The target is the ROS/MUCR transcriptional regulator protein from Mesorhizobium.

Target sequence: MNPKRSVQNDHIICLEDGKKFKSLKRHLTTHHGLTPDAYRAKWKLSFDYPMVAPAYAAARSTLAKKIGLGRKAEAPKPVKSGRRKAA

Starting binder, 90 residues: SYEARRMIKKLKKMSSDERGKALFEFIMDLMKRGFSRLDIIKNLIEIAKAFPDDEDLVYMLLDFAEILAGRDYELVRDENGNLIVVRKNQ

A model of the two together, with the target as the first chain:
């Protein structure tokens, strides 16, 4: 499958198994043992290849703004996530 | 809760592509009706428990719940794997 076509407005197709998701990260980690970076490298995807379908990303951003707490949807820090959330 | 059970019935009748928008609108509606962030998170957790085999739906619900939790709450799994929301400690 053309990787560019795997990203649609309402879903992203996982290149590992062809399944549709709104967000790939948890699926890749849980079912394929891949981080987003490893997935991008494996499939030769750009460093900014999305893990979240565009429309879904917009919805999450809208909700974060409505919460008004300065929600930080940032990538994990290299040395450490900024918080000690055991998760 | 009544809201969660009602939404579960709606989700069962929808295609997977429609469910992201439906969940977003559900959250917006509860906020407009004055539900607290904690109450909304608890509703999302209840919905997620009703679809244990729907990976995409469960992950969407967790993502929205984490946004709602912000700095005040966190979602954790207890010893049995049950998803719970707790007030952030420390």
């Amino acid at each position: 499958m053309n990787p560019k076509r795997s990203v649609q407005n309402d879903h992203i197709i996982c290149l590992e198994d062809g399944k549709k998701f709104k967000s790939l990260k948890r699926h890749l980690t849980t079912h394929h043992g891949l981080t987003p970076d490893a997935y991008r490298a494996k499939w030769k995807l750009s460093f900014d290849y999305p893990m979240v379908a565009p429309a879904y990303a917009a919805a999450r951003s809208t909700l974060a703004k409505k919460i008004g707490l300065g929600r930080k949807a940032e990538a994990p820090k290299p040395v450490k996530s900024g918080r000690r959330k055991a998760a | 809760s009544y809201e969660a059970r009602r939404m579960i019935k709606k989700l069962k009748k929808m295609s997977s592509d429609e469910r992201g928008k439906a969940l977003f609108e559900f959250i917006m509606d509860l906020m407009k009706r004055g539900f607290s962030r904690l109450d909304i998170i608890k509703n999302l957790i209840e919905i997620a428990k009703a679809f244990p085999d729907d990976e995409d739906l469960v992950y969407m619900l967790l993502d929205f719940a984490e946004i709602l939790a912000g700095r005040d709450y966190e979602l954790v799994r207890d010893e049995n794997g049950n998803l719970i929301v707790v007030r952030k400690n420390q």

The binder sits on the target mainly through its second and fourth helices. On helix 4, Glu55, Asp56, Asp63 and Glu66 face the target's histidines and basic side chains around Lys22, Arg26 and Arg60. Nonpolar residues from both helices lie along the target helix bearing Leu63 and Ile67. All structures and outcomes here come from computational prediction, and none has been confirmed by experiment.

Each design edits the template, the best binder up to that point. Edited residues always belong to the binder.

## Design 1: Ile67→Gln

Ile67, on helix 4, rests against the target's Arg60, Leu63 and Ala64. With glutamine there, predicted affinity falls. The amide hydrogen-bonds to the backbone of target Arg60, but the Ala64 contact goes, as does binder Ile27's contact with Leu63. A polar bond seems poor compensation for nonpolar packing here.

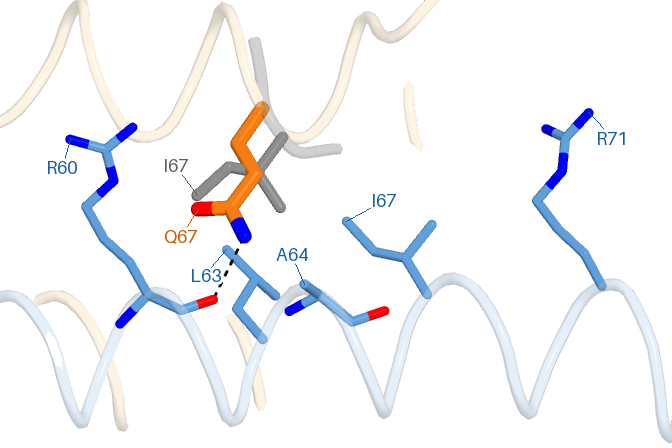
Ile67→Gln beside target Arg60, Leu63 and Ala64, with the old side chain gray, the new one orange and the target's residues blue. Only one of the repeated predictions is pictured each time, with dashes for its possible hydrogen bonds; a bond that most other predictions lack is treated as absent in the text.

## Design 2: Glu66→Lys/Arg71→Pro

Glu66 on helix 4 forms a salt bridge with target Arg26, while the binder's loop residue Arg71 has no stable partner. The pair is predicted to impair binding. Neither new residue engages the target, and binder Glu55 loses its hydrogen bond to His27. The broken salt bridge is the likelier cause, though proline may also constrain the loop.

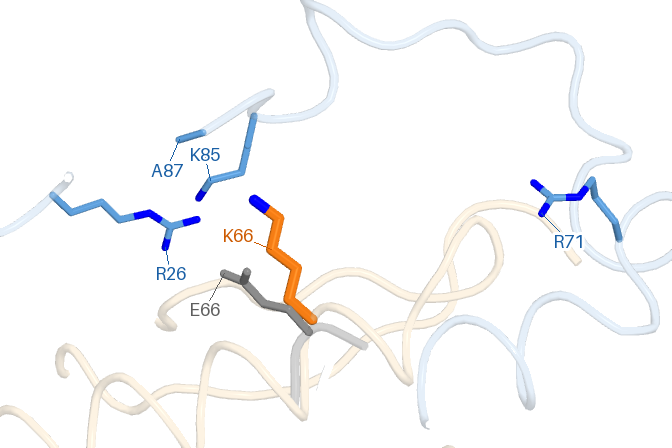
Glu66→Lys, with target Arg26 among the residues shown.

## Design 3: Asp72→His

Asp72 lies in a binder loop and makes no lasting contact. Predicted affinity is essentially unchanged, and the template stays. Histidine finds no partner either, which probably explains the indifference.

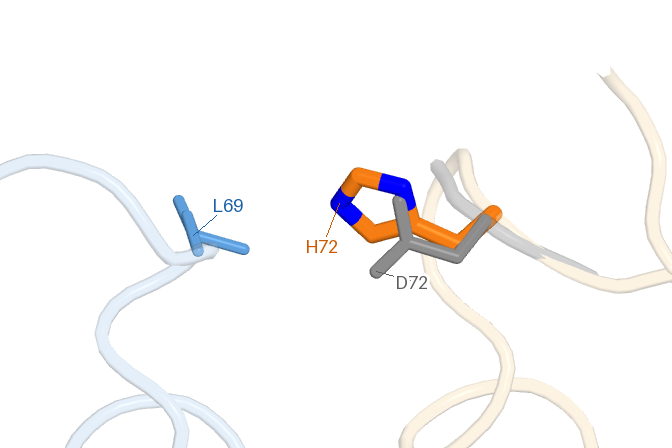
Asp72→His, shown with target Leu69.

## Design 4: Met28→Tyr/Glu55→Leu

Met28 on helix 2 touches target Leu63 and Lys66. Glu55 lies against target Phe21 and hydrogen-bonds to His27 and His31. The modelled interface deteriorates. Leucine still reaches Phe21 and His31 but cannot accept hydrogen bonds, and tyrosine keeps only Lys66. Either loss could matter, and a new bond from binder Tyr59 to His31 apparently does not make up for them.

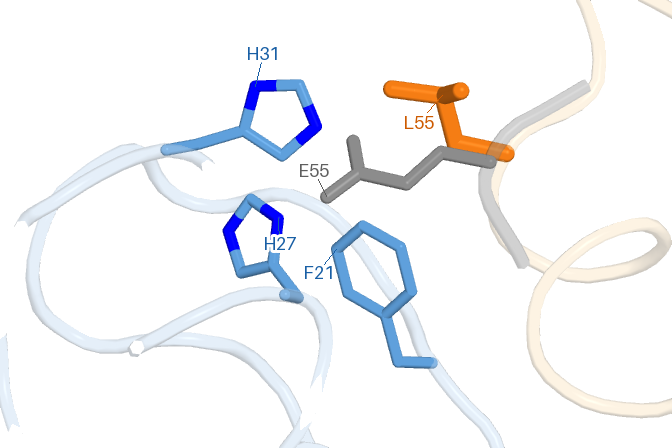
Glu55→Leu with target Phe21, His27 and His31.

## Design 5: Gly20→Ala

Gly20, on helix 2, only grazes target Lys22. Predicted affinity rises, and this design becomes the template. The added methyl fits against target Lys22 and Tyr56, and binder Ser16 gains a hydrogen bond to Lys22. Alanine probably fills a small gap while also stabilizing the helix.

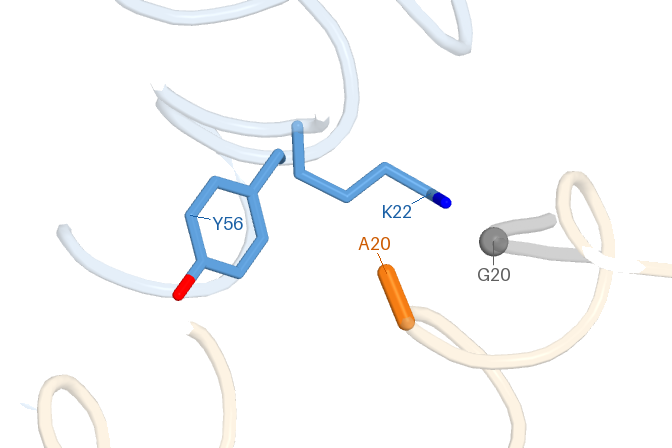
Gly20→Ala with target Lys22 and Tyr56.

## Design 6: Phe24→Leu/Phe51→Met

In the new template, Phe24 on helix 2 covers target Ala59, Thr62 and Leu63, and Phe51 sits in a loop with no steady contact. These edits are predicted to improve binding, and both are carried forward. Leucine keeps the ring's partners, methionine stays out of the interface, and binder Phe64 now reaches Ala59. The smaller leucine may let its neighbor settle in, but the edits' contributions cannot be separated.

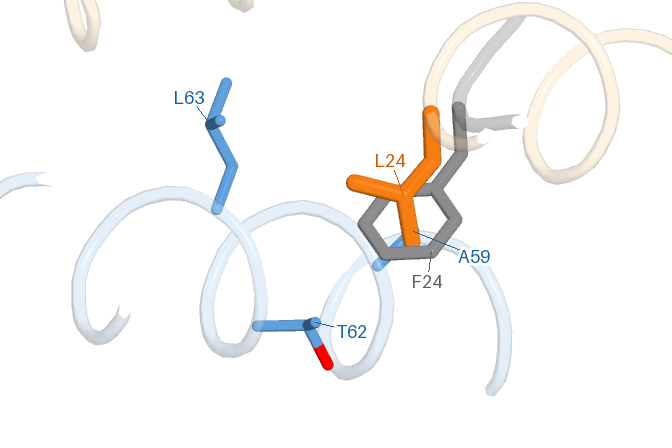
Phe24→Leu with target Ala59, Thr62 and Leu63.

## Design 7: Glu55→Ala/Met60→Tyr/Leu68→Phe

All of these lie on helix 4. Glu55 holds the target's histidines, Met60 meets its Lys22 and Tyr56, and Leu68 meets its Leu63 and Ile67. Predicted affinity falls sharply. The complex has no reliable placement, so new contacts cannot be read. Removing hydrogen bonds while forcing rings into already packed sites is a plausible cause.

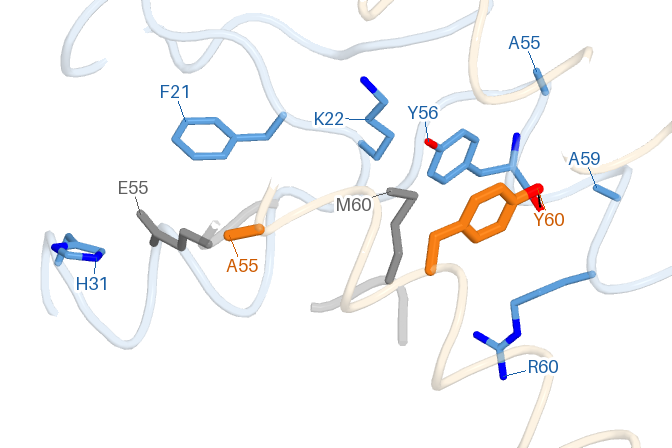
Met60→Tyr and Glu55→Ala, with target Phe21, Lys22, His31 and Tyr56.

## Design 8: Asp63→Ile/Arg71→Phe

Asp63, on helix 4, bridges target Arg26 and Arg60 and hydrogen-bonds to Tyr56. The binder's Arg71 now lies near the target's own Arg71. The modelled interface deteriorates badly. Isoleucine merely leans on Arg60, and phenylalanine touches target Lys72. Losing the carboxylate between the arginines probably outweighs any relief of repulsion in the loop.

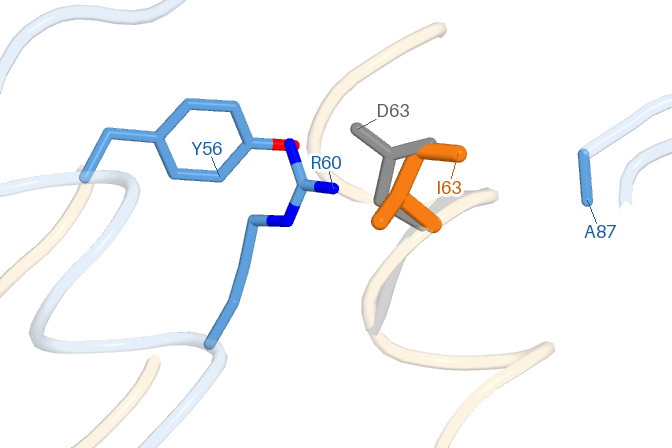
Asp63→Ile with target Tyr56 and Arg60, the old binder overlaid on the new pose.

## Design 9: Met51→Phe/Met60→Gln/Arg71→Glu

Met51 has no regular partner, Met60 lies on target Lys22 and Tyr56, and the binder's Arg71 is close to its namesake on the target. Together the edits lower predicted affinity. Glutamine keeps methionine's partners, the restored Phe51 stays uninvolved, and Glu71 forms no stable salt bridge. The contacts do not explain the decline.

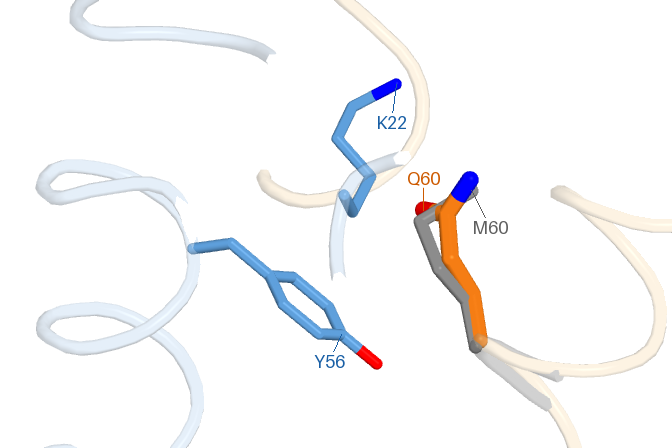
Met60→Gln with target Lys22 and Tyr56.

## Design 10: Tyr59→Trp/Glu66→Asp

Tyr59, on helix 4, lies against target Arg26 and His27, and Glu66 pairs with that same arginine. Binding is predicted to be much weaker. Tryptophan retains only Arg26, aspartate loses the salt bridge, and binder Glu55 lets go of Phe21 and His27. The larger ring may disturb Glu55, while the shorter acid seems unable to reach its partner.

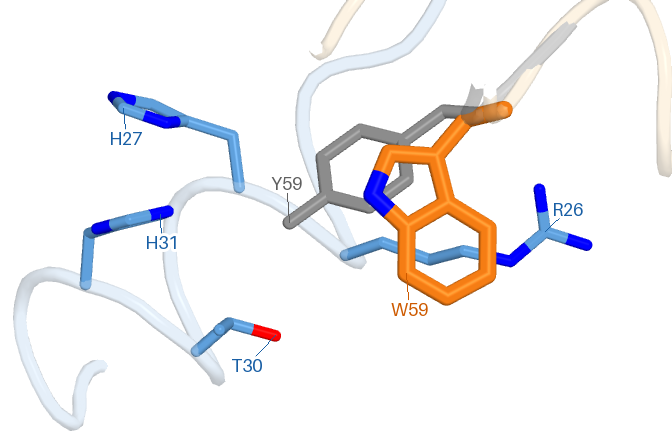
Tyr59→Trp with target Arg26, His27, Thr30 and His31.

## Design 11: Tyr59→Arg/Ile67→Val

Tyr59 again starts on target Arg26 and His27, and Ile67 on target Arg60, Leu63 and Ala64. Predicted affinity drops steeply. Arginine puts a positive charge beside Arg26, binder Glu55 loses packing against the histidines, and valine falls short of Arg60. Repulsion and thinner packing probably both contribute.

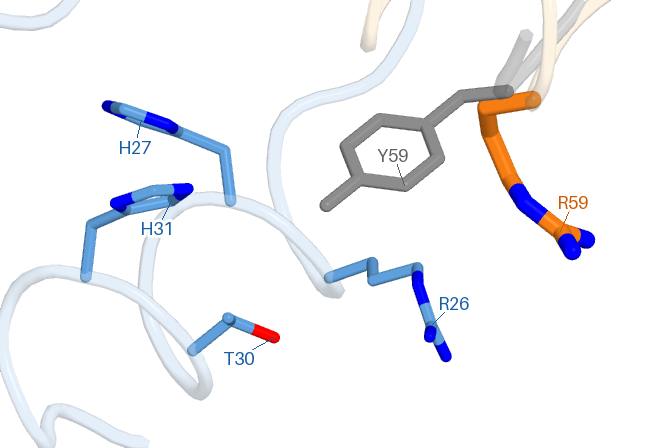
Tyr59→Arg with target Arg26, His27, Thr30 and His31.

## Design 12: Ile27→Met/Ile67→Val

Ile27 on helix 2 and Ile67 on helix 4 both touch target Leu63, with Ile67 also reaching Arg60 and Ala64. The pair is predicted to impair binding severely. Methionine keeps Leu63, while valine again misses Arg60. That recurring loss suggests isoleucine's extra carbon matters, although the contact changes look small for such a drop and valine is not tested alone.

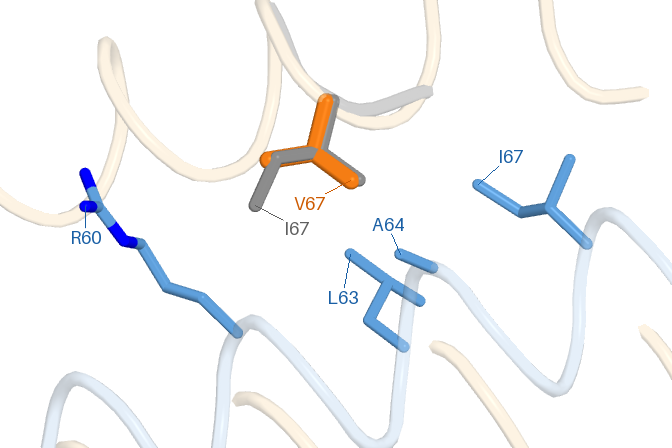
Ile67→Val with target Arg60, Leu63, Ala64 and Ile67, the old binder superposed on the new pose.

## Design 13: Met31→Leu/Met60→Gln/Ala65→Gly

Met31 on helix 2 touches target Lys66 and Ile67, Met60 touches target Lys22 and Tyr56, and Ala65 on helix 4 has no stable contact. The modelled interface improves, and all three edits enter the template. Leucine keeps only Ile67, glutamine keeps its predecessor's partners, and glycine adds none, so the contacts leave the gain unexplained. Gln60 also appears in design 9, where predicted affinity falls, so it cannot simply be given the credit.

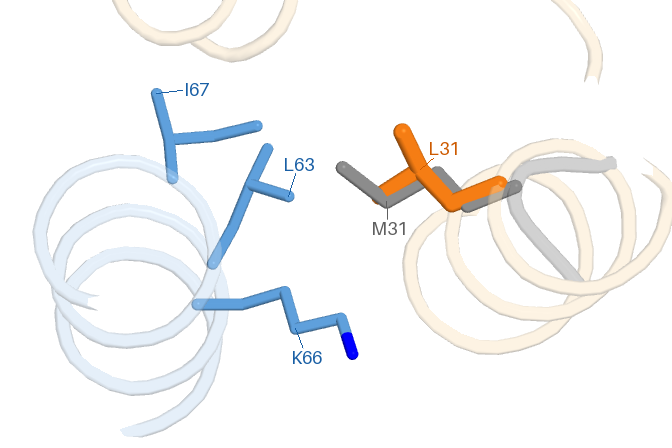
Met31→Leu with target Leu63, Lys66 and Ile67.

## Design 14: Leu24→Met/Glu55→Val/Phe64→Leu

Leu24 covers target Ala59, Thr62 and Leu63, and Glu55 binds the target's histidines. Phe64, on helix 4, spans target Tyr56, Ala59, Arg60 and Leu63. Predicted affinity falls. Methionine keeps only Ala59, valine just brushes Phe21 and His31, and leucine loses Ala59. The cost may be shared between looser packing and the missing glutamate hydrogen bonds.

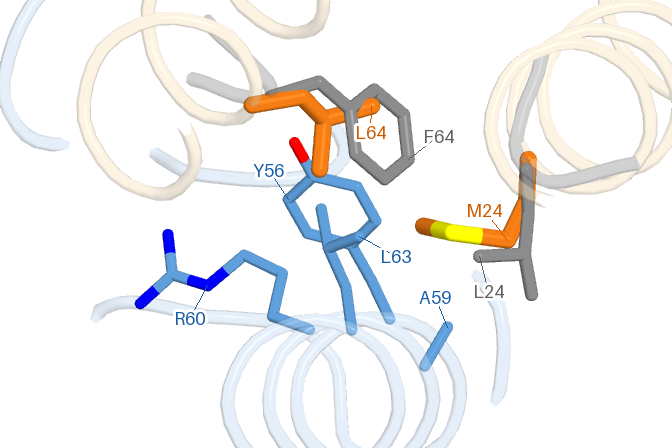
Phe64→Leu and Leu24→Met with target Tyr56, Ala59, Arg60 and Leu63, the old binder overlaid on the new pose.

## Design 15: Met28→Lys/Gln60→Glu/Glu66→Arg

Met28 rests on target Lys66, Gln60 on target Lys22 and Tyr56, and Glu66 pairs with target Arg26. The modelled interface deteriorates markedly. Glu60 gains a salt bridge to Lys22, but Arg66 now confronts Arg26, Lys28 lies against another lysine, and binder Glu55 loses Phe21 and His27. Positive charges on this basic surface probably cost more than the new bridge returns.

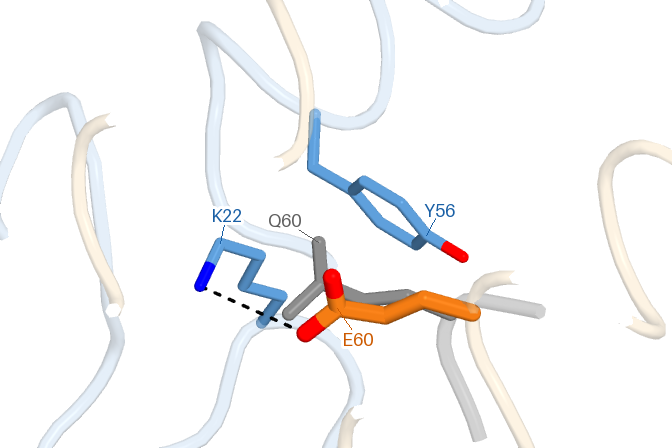
Gln60→Glu with target Lys22 and Tyr56.

## Design 16: Glu55→Asp/Asp63→Met

Glu55 hydrogen-bonds to target His27 and His31, while Asp63 ties together target Arg26, Arg60 and Tyr56. Predicted affinity falls a long way. The binder's position is too uncertain to assign contacts. Methionine cannot form the salt bridges, and aspartate may be too short for the histidines.

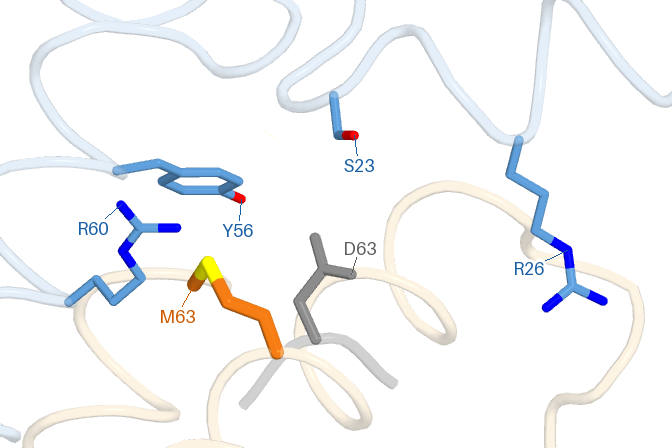
Asp63→Met with target Ser23, Arg26, Tyr56 and Arg60.

## What the target wants

The best binder is design 13, carrying Gly20→Ala/Phe24→Leu/Met31→Leu/Phe51→Met/Met60→Gln/Ala65→Gly. Its modelled interface is confident, and it is predicted to bind far better than the start.

Final sequence: SYEARRMIKKLKKMSSDERAKALLEFIMDLLKRGFSRLDIIKNLIEIAKAMPDDEDLVYQLLDFGEILAGRDYELVRDENGNLIVVRKNQ

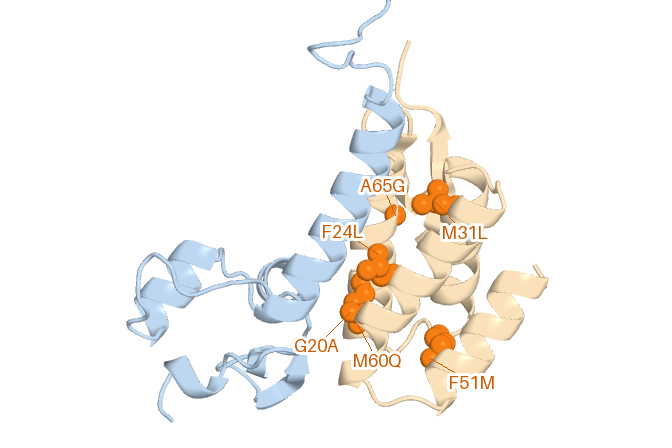
The final complex, with the target pale blue, the binder pale orange and side chains that differ from the start as orange spheres.

The predictions favor keeping the acids of binder helix 4: Glu55 at the target's His27 and His31, Asp63 between its Arg26 and Arg60, and Glu66 at its Arg26, with Tyr59 packed alongside. Every design replacing one of these fares worse, though always in company with other edits. Binder Asp56, never varied, pairs with target Lys22.

Along the target helix from Tyr56 to Ile67, the predictions favor closely fitting nonpolar side chains, as in binder Leu24, Ile27, Leu31, Phe64, Ile67 and Leu68. The clearest single gain is a small methyl at binder position 20, against target Lys22 and Tyr56, while position 60 accommodates methionine or glutamine. The models argue against positive charge near target Arg26, against shortening or removing the acids, and against a polar or smaller residue at binder position 67.